Target, an archaeal SCP2 domain-containing protein: MKEATKMGEMGLKEIFEGMVKGFDAEEAKGWKTVIQYDITGEGGGKFYIEVKDQKCSLGEGVVENPKLTITISTEDWFAIVEGRLEGQEAFMTGKMKAEGDMNDLFRMASTFRTKGE

Starting nanobody, numbered sequentially: QVQLQESGGGLVQAGGSLRLSCAASGTTFSIFFMGWYRQAPGKERELVAGIYINGVTRYADSVKSRFTISRDNAKNTVYLQMNSLKPEDTAVYYCAAKHAAIFARPYWGQGTQVTVSS

Predicted starting complex, target first:
């Protein structure tokens, strides 16, 4: 479906584009990865983010052999984006699952955030 | 860092109106979502209204059609127009701002009290 996800009339792709805009190239020195996102349930989708040479790009669909796979429901994803649920809490309580290279999970926390934070 | 300053709260009779303002300063260009939350005594904080960077809005069912969120990009300010106020709207209202990243924490204002009397 080309249309954005209907959760709050906000599209999943637009959220991922927003994440890419928050990419901190200085924090990504020496980091090379491909992270698969599996947003489950109604209105969900699959996206991946590739980091290489201090650059970040977004793709739609499934990538082979990702270094890290993040799985979370559509409802919980939007809760995080809207600040109703903190990402660390979602991980600690099992609402968000991370499989693969856990170093990449920690690099996400420092690399995809508001500059100066 | 993003700093948020709320204003516009106060005491109003049921059926009245208030307009809340939230001025953002600091590193505001990457803010993806801004919203108003409220917390009444003994209750959990809840999202009342929010606006995404692309202008998409969302509202809690309890305030739909009565409240309108809007944004003035030139002033980095978000407004909540609250009409037809009810006593159950009584709460501390907090402005929040959020980057899209999973682990970016929300920024919160200090809150402004809204009290709606019968």
């Amino acid at each position: 479906m080309k249309e954005a996800t209907k959760m709050g009339e906000m599209g999943l792709k637009e959220i991922f584009e927003g994440m890419v805009k928050g990419f901190d190239a200085e924090e990504a020195k020496g980091w090379k990865t491909v992270i698969q996102y599996d947003i489950t349930g109604e209105g969900g989708g699959k996206f991946y983010i590739e980091v290489k040479d201090q650059k970040c790009s977004l793709g739609e669909g499934v990538v082979e052999n990702p270094k890290l796979t993040i799985t979370i429901s559509t409802e919980d994803w939007f809760a995080i984006v809207e600040g109703r649920l903190e990402g660390q809490e979602a991980f600690m309580t099992g609402k968000m699952k991370a499989e693969g290279d856990m170093n990449d999970l920690f690099r996400m926390a420092s690399t995809f955030r508001t500059k100066g934070e | 860092q993003v700093q948020l300053q709320e204003s516009g709260g106060g005491l109003v009779q049921a059926g009245g109106s208030l307009r809340l303002s939230c001025a953002a300063s600091g590193t505001t260009f990457s803010i993806f979502f801004m919203g108003w939350y409220r917390q009444a005594p003994g209750k959990e904080r809840e999202l009342v209204a929010g606006i995404y960077i692309n202008g998409v809005t969302r509202y809690a069912d309890s305030v739909k059609s009565r409240f309108t969120i809007s944004r003035d990009n030139a002033k980095n300010t978000v407004y909540l127009q609250m009409n037809s106020l009810k006593p159950e709207d009584t709460a501390v209202y907090y402005c929040a701002a959020k980057h899209a990243a999973i682990f970016a924490r929300p920024y919160w204002g200090q809150g402004t009290q809204v009290t709606v009397s019968s």

All structures and outcomes here are model predictions, not experimental results.

## Variant 1: S30D

Binder Ser30, in CDR1, only grazes target Thr114. In the prediction, S30D looks about neutral, and the starting design remains the parent sequence. The aspartate brushes target Lys21, Gly22 and Thr114, apparently too loosely for its charge to matter.

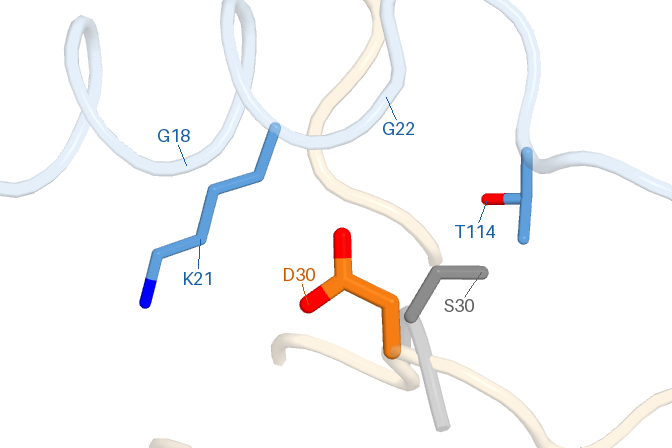
S30D near target Gly18, Lys21, Gly22 and Thr114, with the old side chain gray, the new one orange and target residues blue. These views use one predicted model apiece and draw its polar contacts as dashes; the description keeps to bonds found in a majority of the models.

## Variant 2: R58N

Binder Arg58, in CDR2, forms a salt bridge with target Glu82, despite the like charge of target Arg84 nearby. Of the parent sequence and R58N, the better predicted binder is the parent. Asparagine hydrogen-bonds to Glu82, but binder Tyr37 and Pro106 lose their packing on target Arg84 and Gly83. The salt bridge probably outweighs the repulsion.

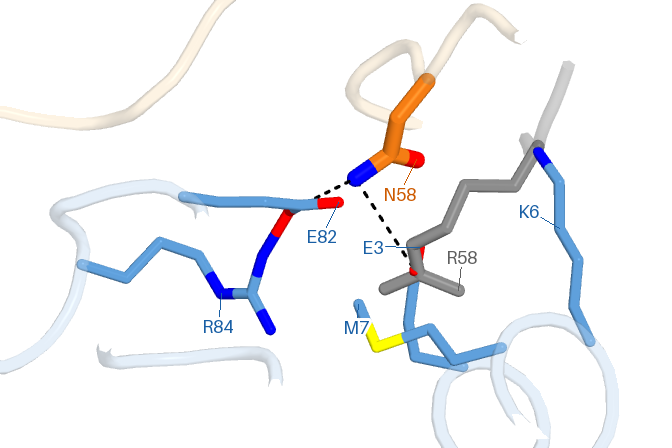
R58N with target Glu3, Glu82 and Arg84.

## Variant 3: H99F

Binder His99, in CDR3, rests against target Thr114. According to the prediction, H99F binds better than the parent sequence, which it replaces. Phenylalanine contacts target Met19, Gly22, Phe112, Arg113 and Thr114. The larger, less polar ring likely covers this partly hydrophobic patch better, although binder Phe32 and Ile102 give up some packing.

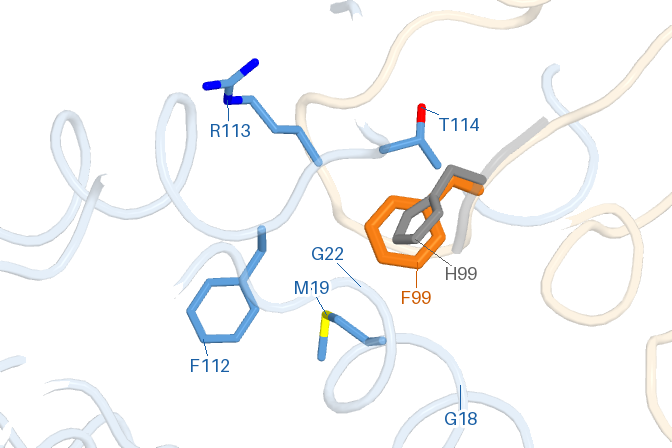
H99F with target Met19, Gly22, Phe112, Arg113 and Thr114.

## Variant 4: S30N, V56K, A104S

In the binder, Ser30 and Val56 (CDR2) have no steady partners, while Ala104 (CDR3) skims target Glu117. With S30N, V56K and A104S, the complex is expected to form less readily, so the parent sequence stands.

Lys56 reaches target Glu9 and Met10 and forms a salt bridge with Glu14, while Asn30 and Ser104 add no firm contact. The pose shifts, and binder Ile31 and Leu47 leave target Lys21 and Arg84. The new salt bridge may not repay those losses, but no substitution can be singled out.

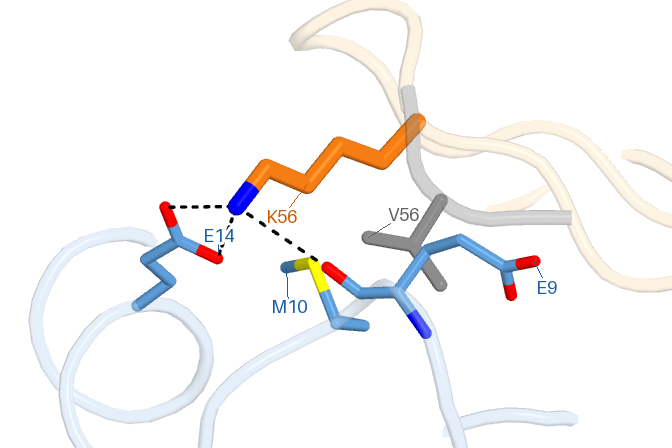
V56K with target Glu9, Met10 and Glu14.

## Variant 5: T27Y, R58G, K98Y

Binder Thr27 (CDR1) grazes target Thr114, and Arg58 pairs with target Glu82. Binder Lys98 (CDR3) hydrogen-bonds to the backbone of target Ile80 and lies against Gly83. Predicted binding strength with T27Y, R58G and K98Y is far below that of the parent sequence, which is kept. No reliable pose emerges. Losing the Arg58 salt bridge plausibly contributes, as in variant 2, though either tyrosine could also matter.

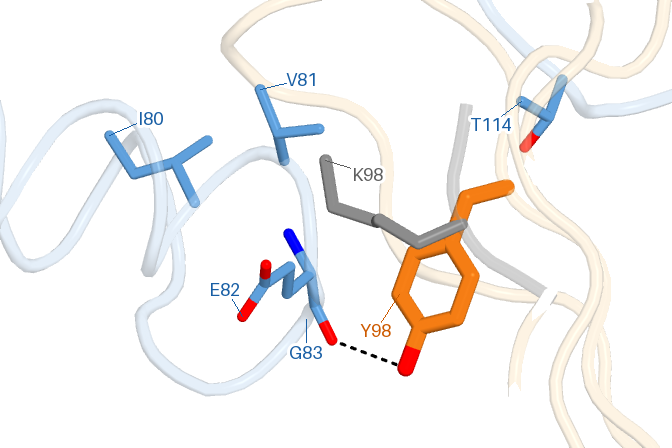
K98Y with target Ile80, Val81, Glu82 and Gly83.

## Variant 6: F32W, V56K, F99Y

Binder Phe32 (CDR1) touches target Thr114, Val56 has no steady partner, and Phe99 covers target Met19, Gly22 and Phe112 through Thr114. Together, F32W, V56K and F99Y are predicted to benefit binding, and this variant becomes the parent sequence.

Trp32 packs against target Ile15, Met19, Trp77 and Val81 and hydrogen-bonds to the Ile15 backbone. Lys56 meets target Met10, binder Ile53 gains target Ile15, and Tyr99 retains only Thr114. Tryptophan's broad ring and NH donor seem well suited to this hydrophobic surface between helices, although its contribution is not isolated.

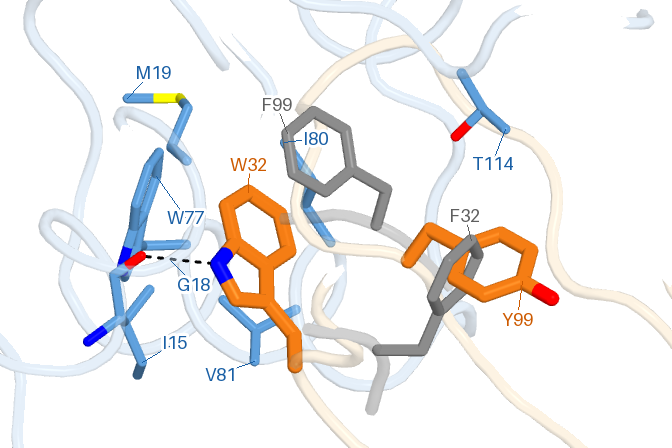
F32W and F99Y with target Ile15, Met19, Trp77, Val81 and Thr114.

## Variant 7: I53S

Binder Ile53, in CDR2, lies against target Glu14 and Ile15. I53S looks like a large step backward in the prediction and is dropped. Serine holds no steady contact, the pose shifts, and binder Trp32 loses both its hydrogen bond and its contact with target Met19. Isoleucine's nonpolar bulk probably helps seat the neighboring tryptophan.

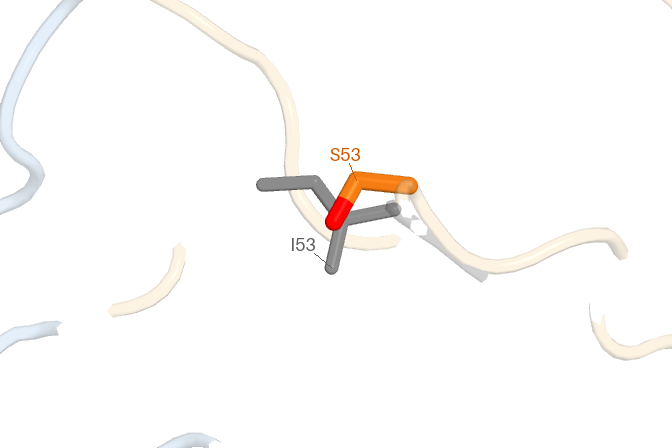
I53S, with the old binder overlaid on the new pose and no target residue close enough to draw.

## Variant 8: W32F, I53S, A101G

Binder Trp32 and Ile53 share target Ile15, while Ala101 (CDR3) touches target Arg113. Between the parent sequence and the W32F, I53S, A101G variant, the prediction strongly favors the parent, which stays.

In a shifted pose, Phe32 contacts target Met10, Ile15 and Val81 but cannot donate a side-chain hydrogen bond. Ser53 is disengaged, and Gly101 only skims target Phe112. Because I53S alone causes a large predicted loss, the cost of the other substitutions is unclear.

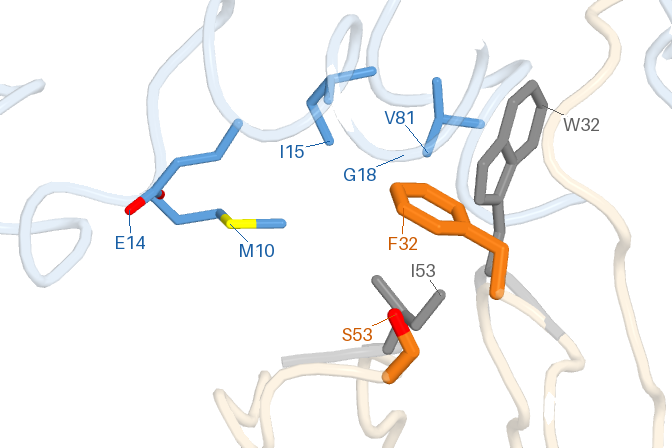
W32F and I53S near target Met10, Ile15 and Val81, with the old binder overlaid on the new pose.

## Variant 9: Y52D, N54A, R105Y

In CDR2, binder Tyr52 packs against target Phe78, Val81 and Glu82, hydrogen-bonding to the last. Binder Asn54 touches target Glu14 and hydrogen-bonds to the Met10 backbone, while Arg105 (CDR3) contacts target Glu86. The Y52D, N54A, R105Y variant is predicted to bind far worse than the parent sequence and is discarded.

The model cannot place it confidently. Replacing an aromatic ring with a negative charge beside target Glu82 is a plausible cause, but the substitutions cannot be separated.

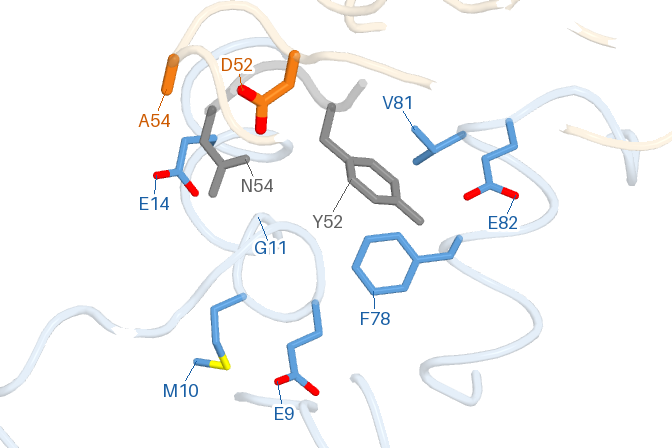
Y52D and N54A with target Met10, Glu14, Phe78, Val81 and Glu82.

## Variant 10: F29D, S30N, P106N

In CDR1, binder Phe29 contacts target Thr114 and Lys115, and Ser30 touches target Gly18. Binder Pro106 (CDR3) rests on target Gly83. With F29D, S30N and P106N, the complex is expected to form more readily, making this the new parent sequence.

Asp29 only brushes target Lys21. Asn30 packs against target Gly18 and Lys21 and hydrogen-bonds to the Gly18 backbone, while Asn106 bonds to the backbone of target Gly83. Glycines leave the backbone accessible, which may suit these amides, though the gain belongs to the set. Asn30 makes no such bond in variant 4, so its role seems to depend on context.

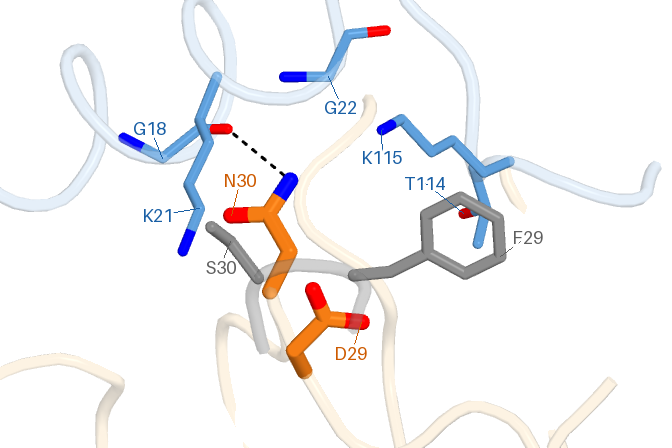
F29D and S30N with target Gly18, Lys21, Thr114 and Lys115.

## Variant 11: I102F, F103L, Y107F

In CDR3, binder Ile102 contacts target Met19, Trp77 and Met96, and Phe103 contacts target Gly87, Gln88, Met96, Met108 and Ala109. Binder Tyr107 grazes target Glu117. With I102F, F103L and Y107F, computed binding strength is much lower, and the parent sequence is retained.

Phe102 gains target Ile15 and Val81 but leaves Met96, Leu103 loses Gln88, and Phe107 has no steady partner. The pose shifts, and binder Asn30 detaches. Phe102 may crowd the surface used by binder Trp32, suggesting that shape matters as well as hydrophobicity.

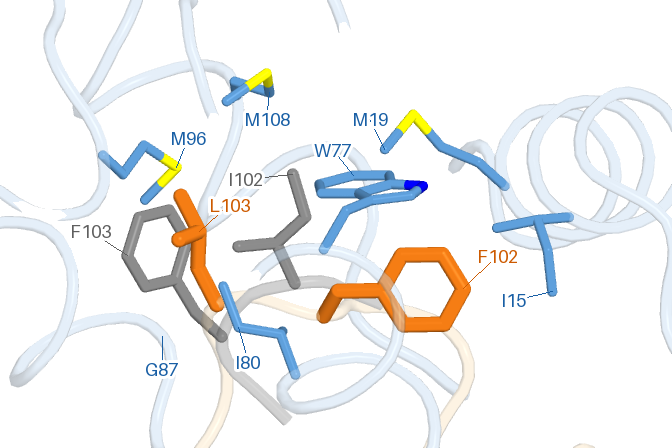
I102F and F103L with target Ile15, Met19, Trp77, Met96 and Met108.

## Variant 12: Y52W, A100Y, I102V

Binder Tyr52 engages target Phe78, Val81 and Glu82, Ala100 (CDR3) sits against target Gly18, and Ile102 reaches target Met19, Trp77 and Met96. The combination of Y52W, A100Y and I102V is predicted to be highly detrimental and is not adopted. No dependable pose is found. Tyrosine may be too large beside Gly18, tryptophan lacks the Tyr52 hydroxyl, and valine has less reach; any could contribute.

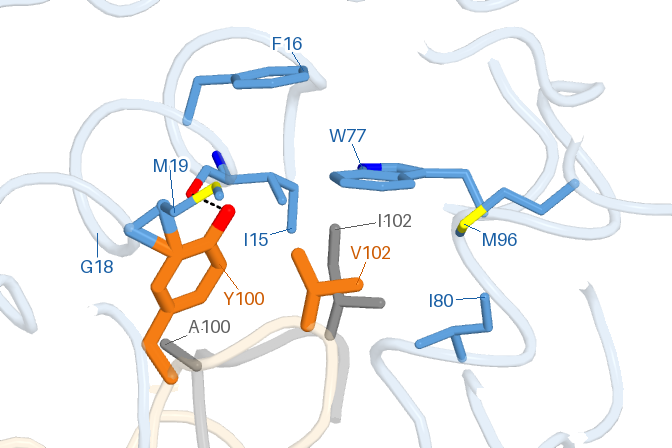
A100Y and I102V with target Gly18, Met19, Trp77 and Met96.

## Variant 13: A104K

Binder Ala104 lies just within reach of target Thr114 and Glu117. In the model, A104K looks like a major setback, leaving the parent sequence unchanged. Lysine packs against target Phe112 without pairing with Glu117. The pose shifts, and binder Asn30 loses target Gly18 and Lys21. The position may tolerate little beyond alanine, consistent with the serine in variant 4, although that substitution is not isolated.

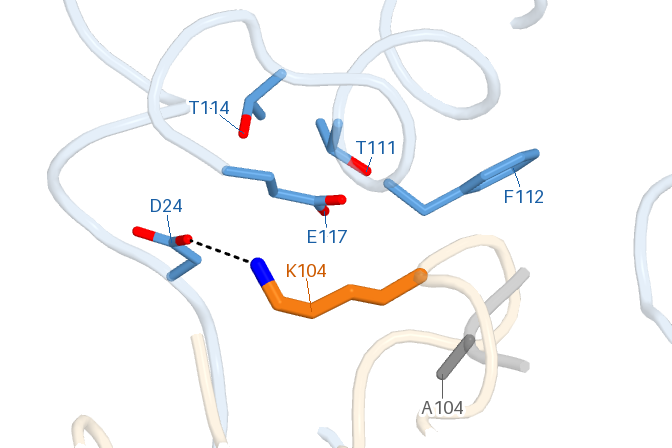
A104K with target Phe112, Thr114 and Glu117.

## Variant 14: N30H, F33N, N54F

Binder Asn30 hydrogen-bonds to target Gly18, Phe33 (CDR1) lies against target Glu82, and Asn54 touches target Glu14. Of the parent sequence and the N30H, F33N, N54F variant, the parent is by far the better predicted binder and is kept. The variant has no trustworthy pose, so contacts cannot show which substitution is responsible.

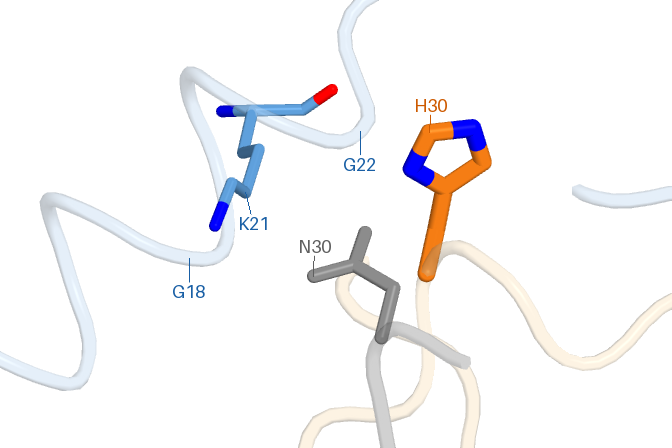
N30H with target Gly18, Lys21 and Gly22.

## Variant 15: K56R, T57W, Y99N

Binder Lys56 touches target Met10, its neighbor Thr57 has no steady partner, and Tyr99 rests on target Thr114. According to the prediction, the K56R, T57W, Y99N variant binds far worse than the parent sequence, which remains.

Arg56 forms a salt bridge with target Glu14 and hydrogen-bonds to the Glu9 backbone. The Trp57 backbone bonds to that of target Gly8, and Asn99 bonds to Thr114. However, binder Asn30 loses target Gly18 and Lys21. These local gains may come at the expense of CDR1, though the contacts do not fully explain so large a drop.

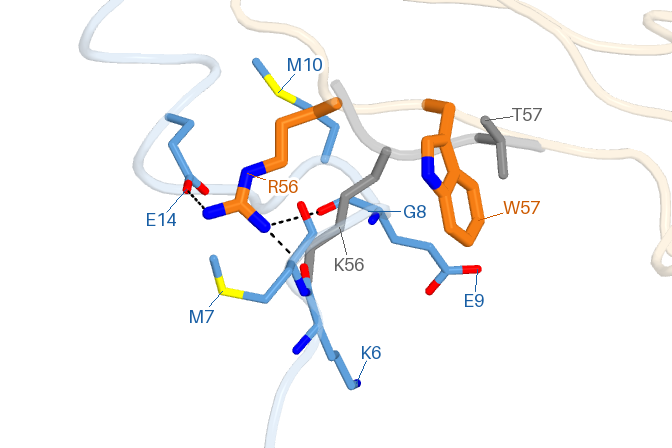
K56R and T57W with target Gly8, Glu9, Met10 and Glu14.

## Variant 16: W32F, Y52F, A101G

Binder Trp32 hydrogen-bonds to target Ile15, Tyr52 hydrogen-bonds to target Glu82, and Ala101 touches target Arg113. With W32F, Y52F and A101G, the complex is expected to form much less readily, so the parent sequence stands. The model settles on no clear pose. Both positions stay aromatic but lose their side-chain donors, which may matter, as may the flexibility glycine adds to CDR3.

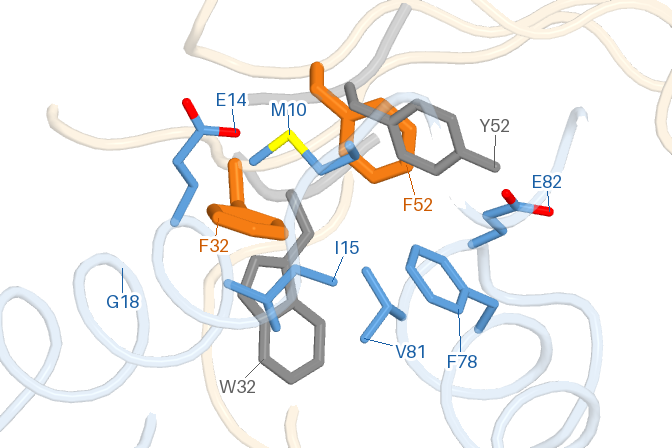
W32F and Y52F with target Ile15, Phe78, Val81 and Glu82.

## Final design and target preferences

Variant 10 is the best overall and is predicted to bind far better than the starting design. It carries F29D, S30N, F32W, V56K, H99Y (by way of phenylalanine) and P106N.

Final sequence: QVQLQESGGGLVQAGGSLRLSCAASGTTDNIWFMGWYRQAPGKERELVAGIYINGKTRYADSVKSRFTISRDNAKNTVYLQMNSLKPEDTAVYYCAAKYAAIFARNYWGQGTQVTVSS

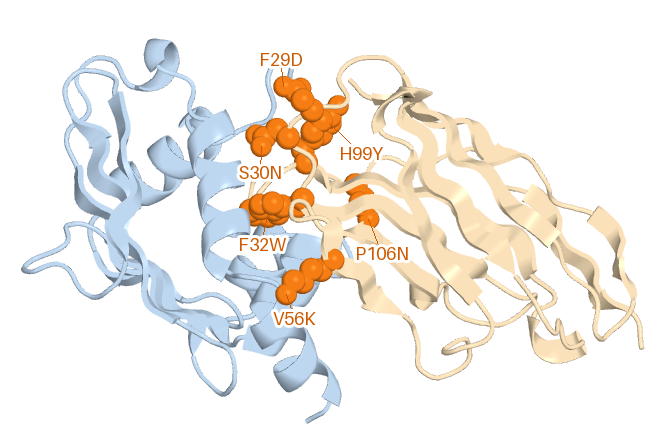
The final complex, with the target pale blue, the binder pale orange and side chains that differ from the start as orange spheres.

The predictions favor a shape-matched hydrophobic center. Binder Trp32, Ile53, Ile102 and Phe103 together cover target Ile15, Met19, Trp77, Val81, Met96 and Met108. Around it, they favor a positive Arg58 and a hydroxyl-bearing Tyr52 at target Glu82, an aromatic residue at binder position 99 near target Thr114, and asparagines at binder positions 30 and 106 bonding to the backbone of target Gly18 and Gly83. Single substitutions support Ile53, Arg58 and phenylalanine over histidine at 99; the other preferences are inferred from combined changes and contacts.

The predictions disfavor a small polar residue at binder position 53, loss of the charge at 58, lysine at 104 and, less certainly, added bulk at 100 or 102. They also caution against gaining peripheral hydrogen bonds or salt bridges when the established CDR1 contacts are lost in exchange.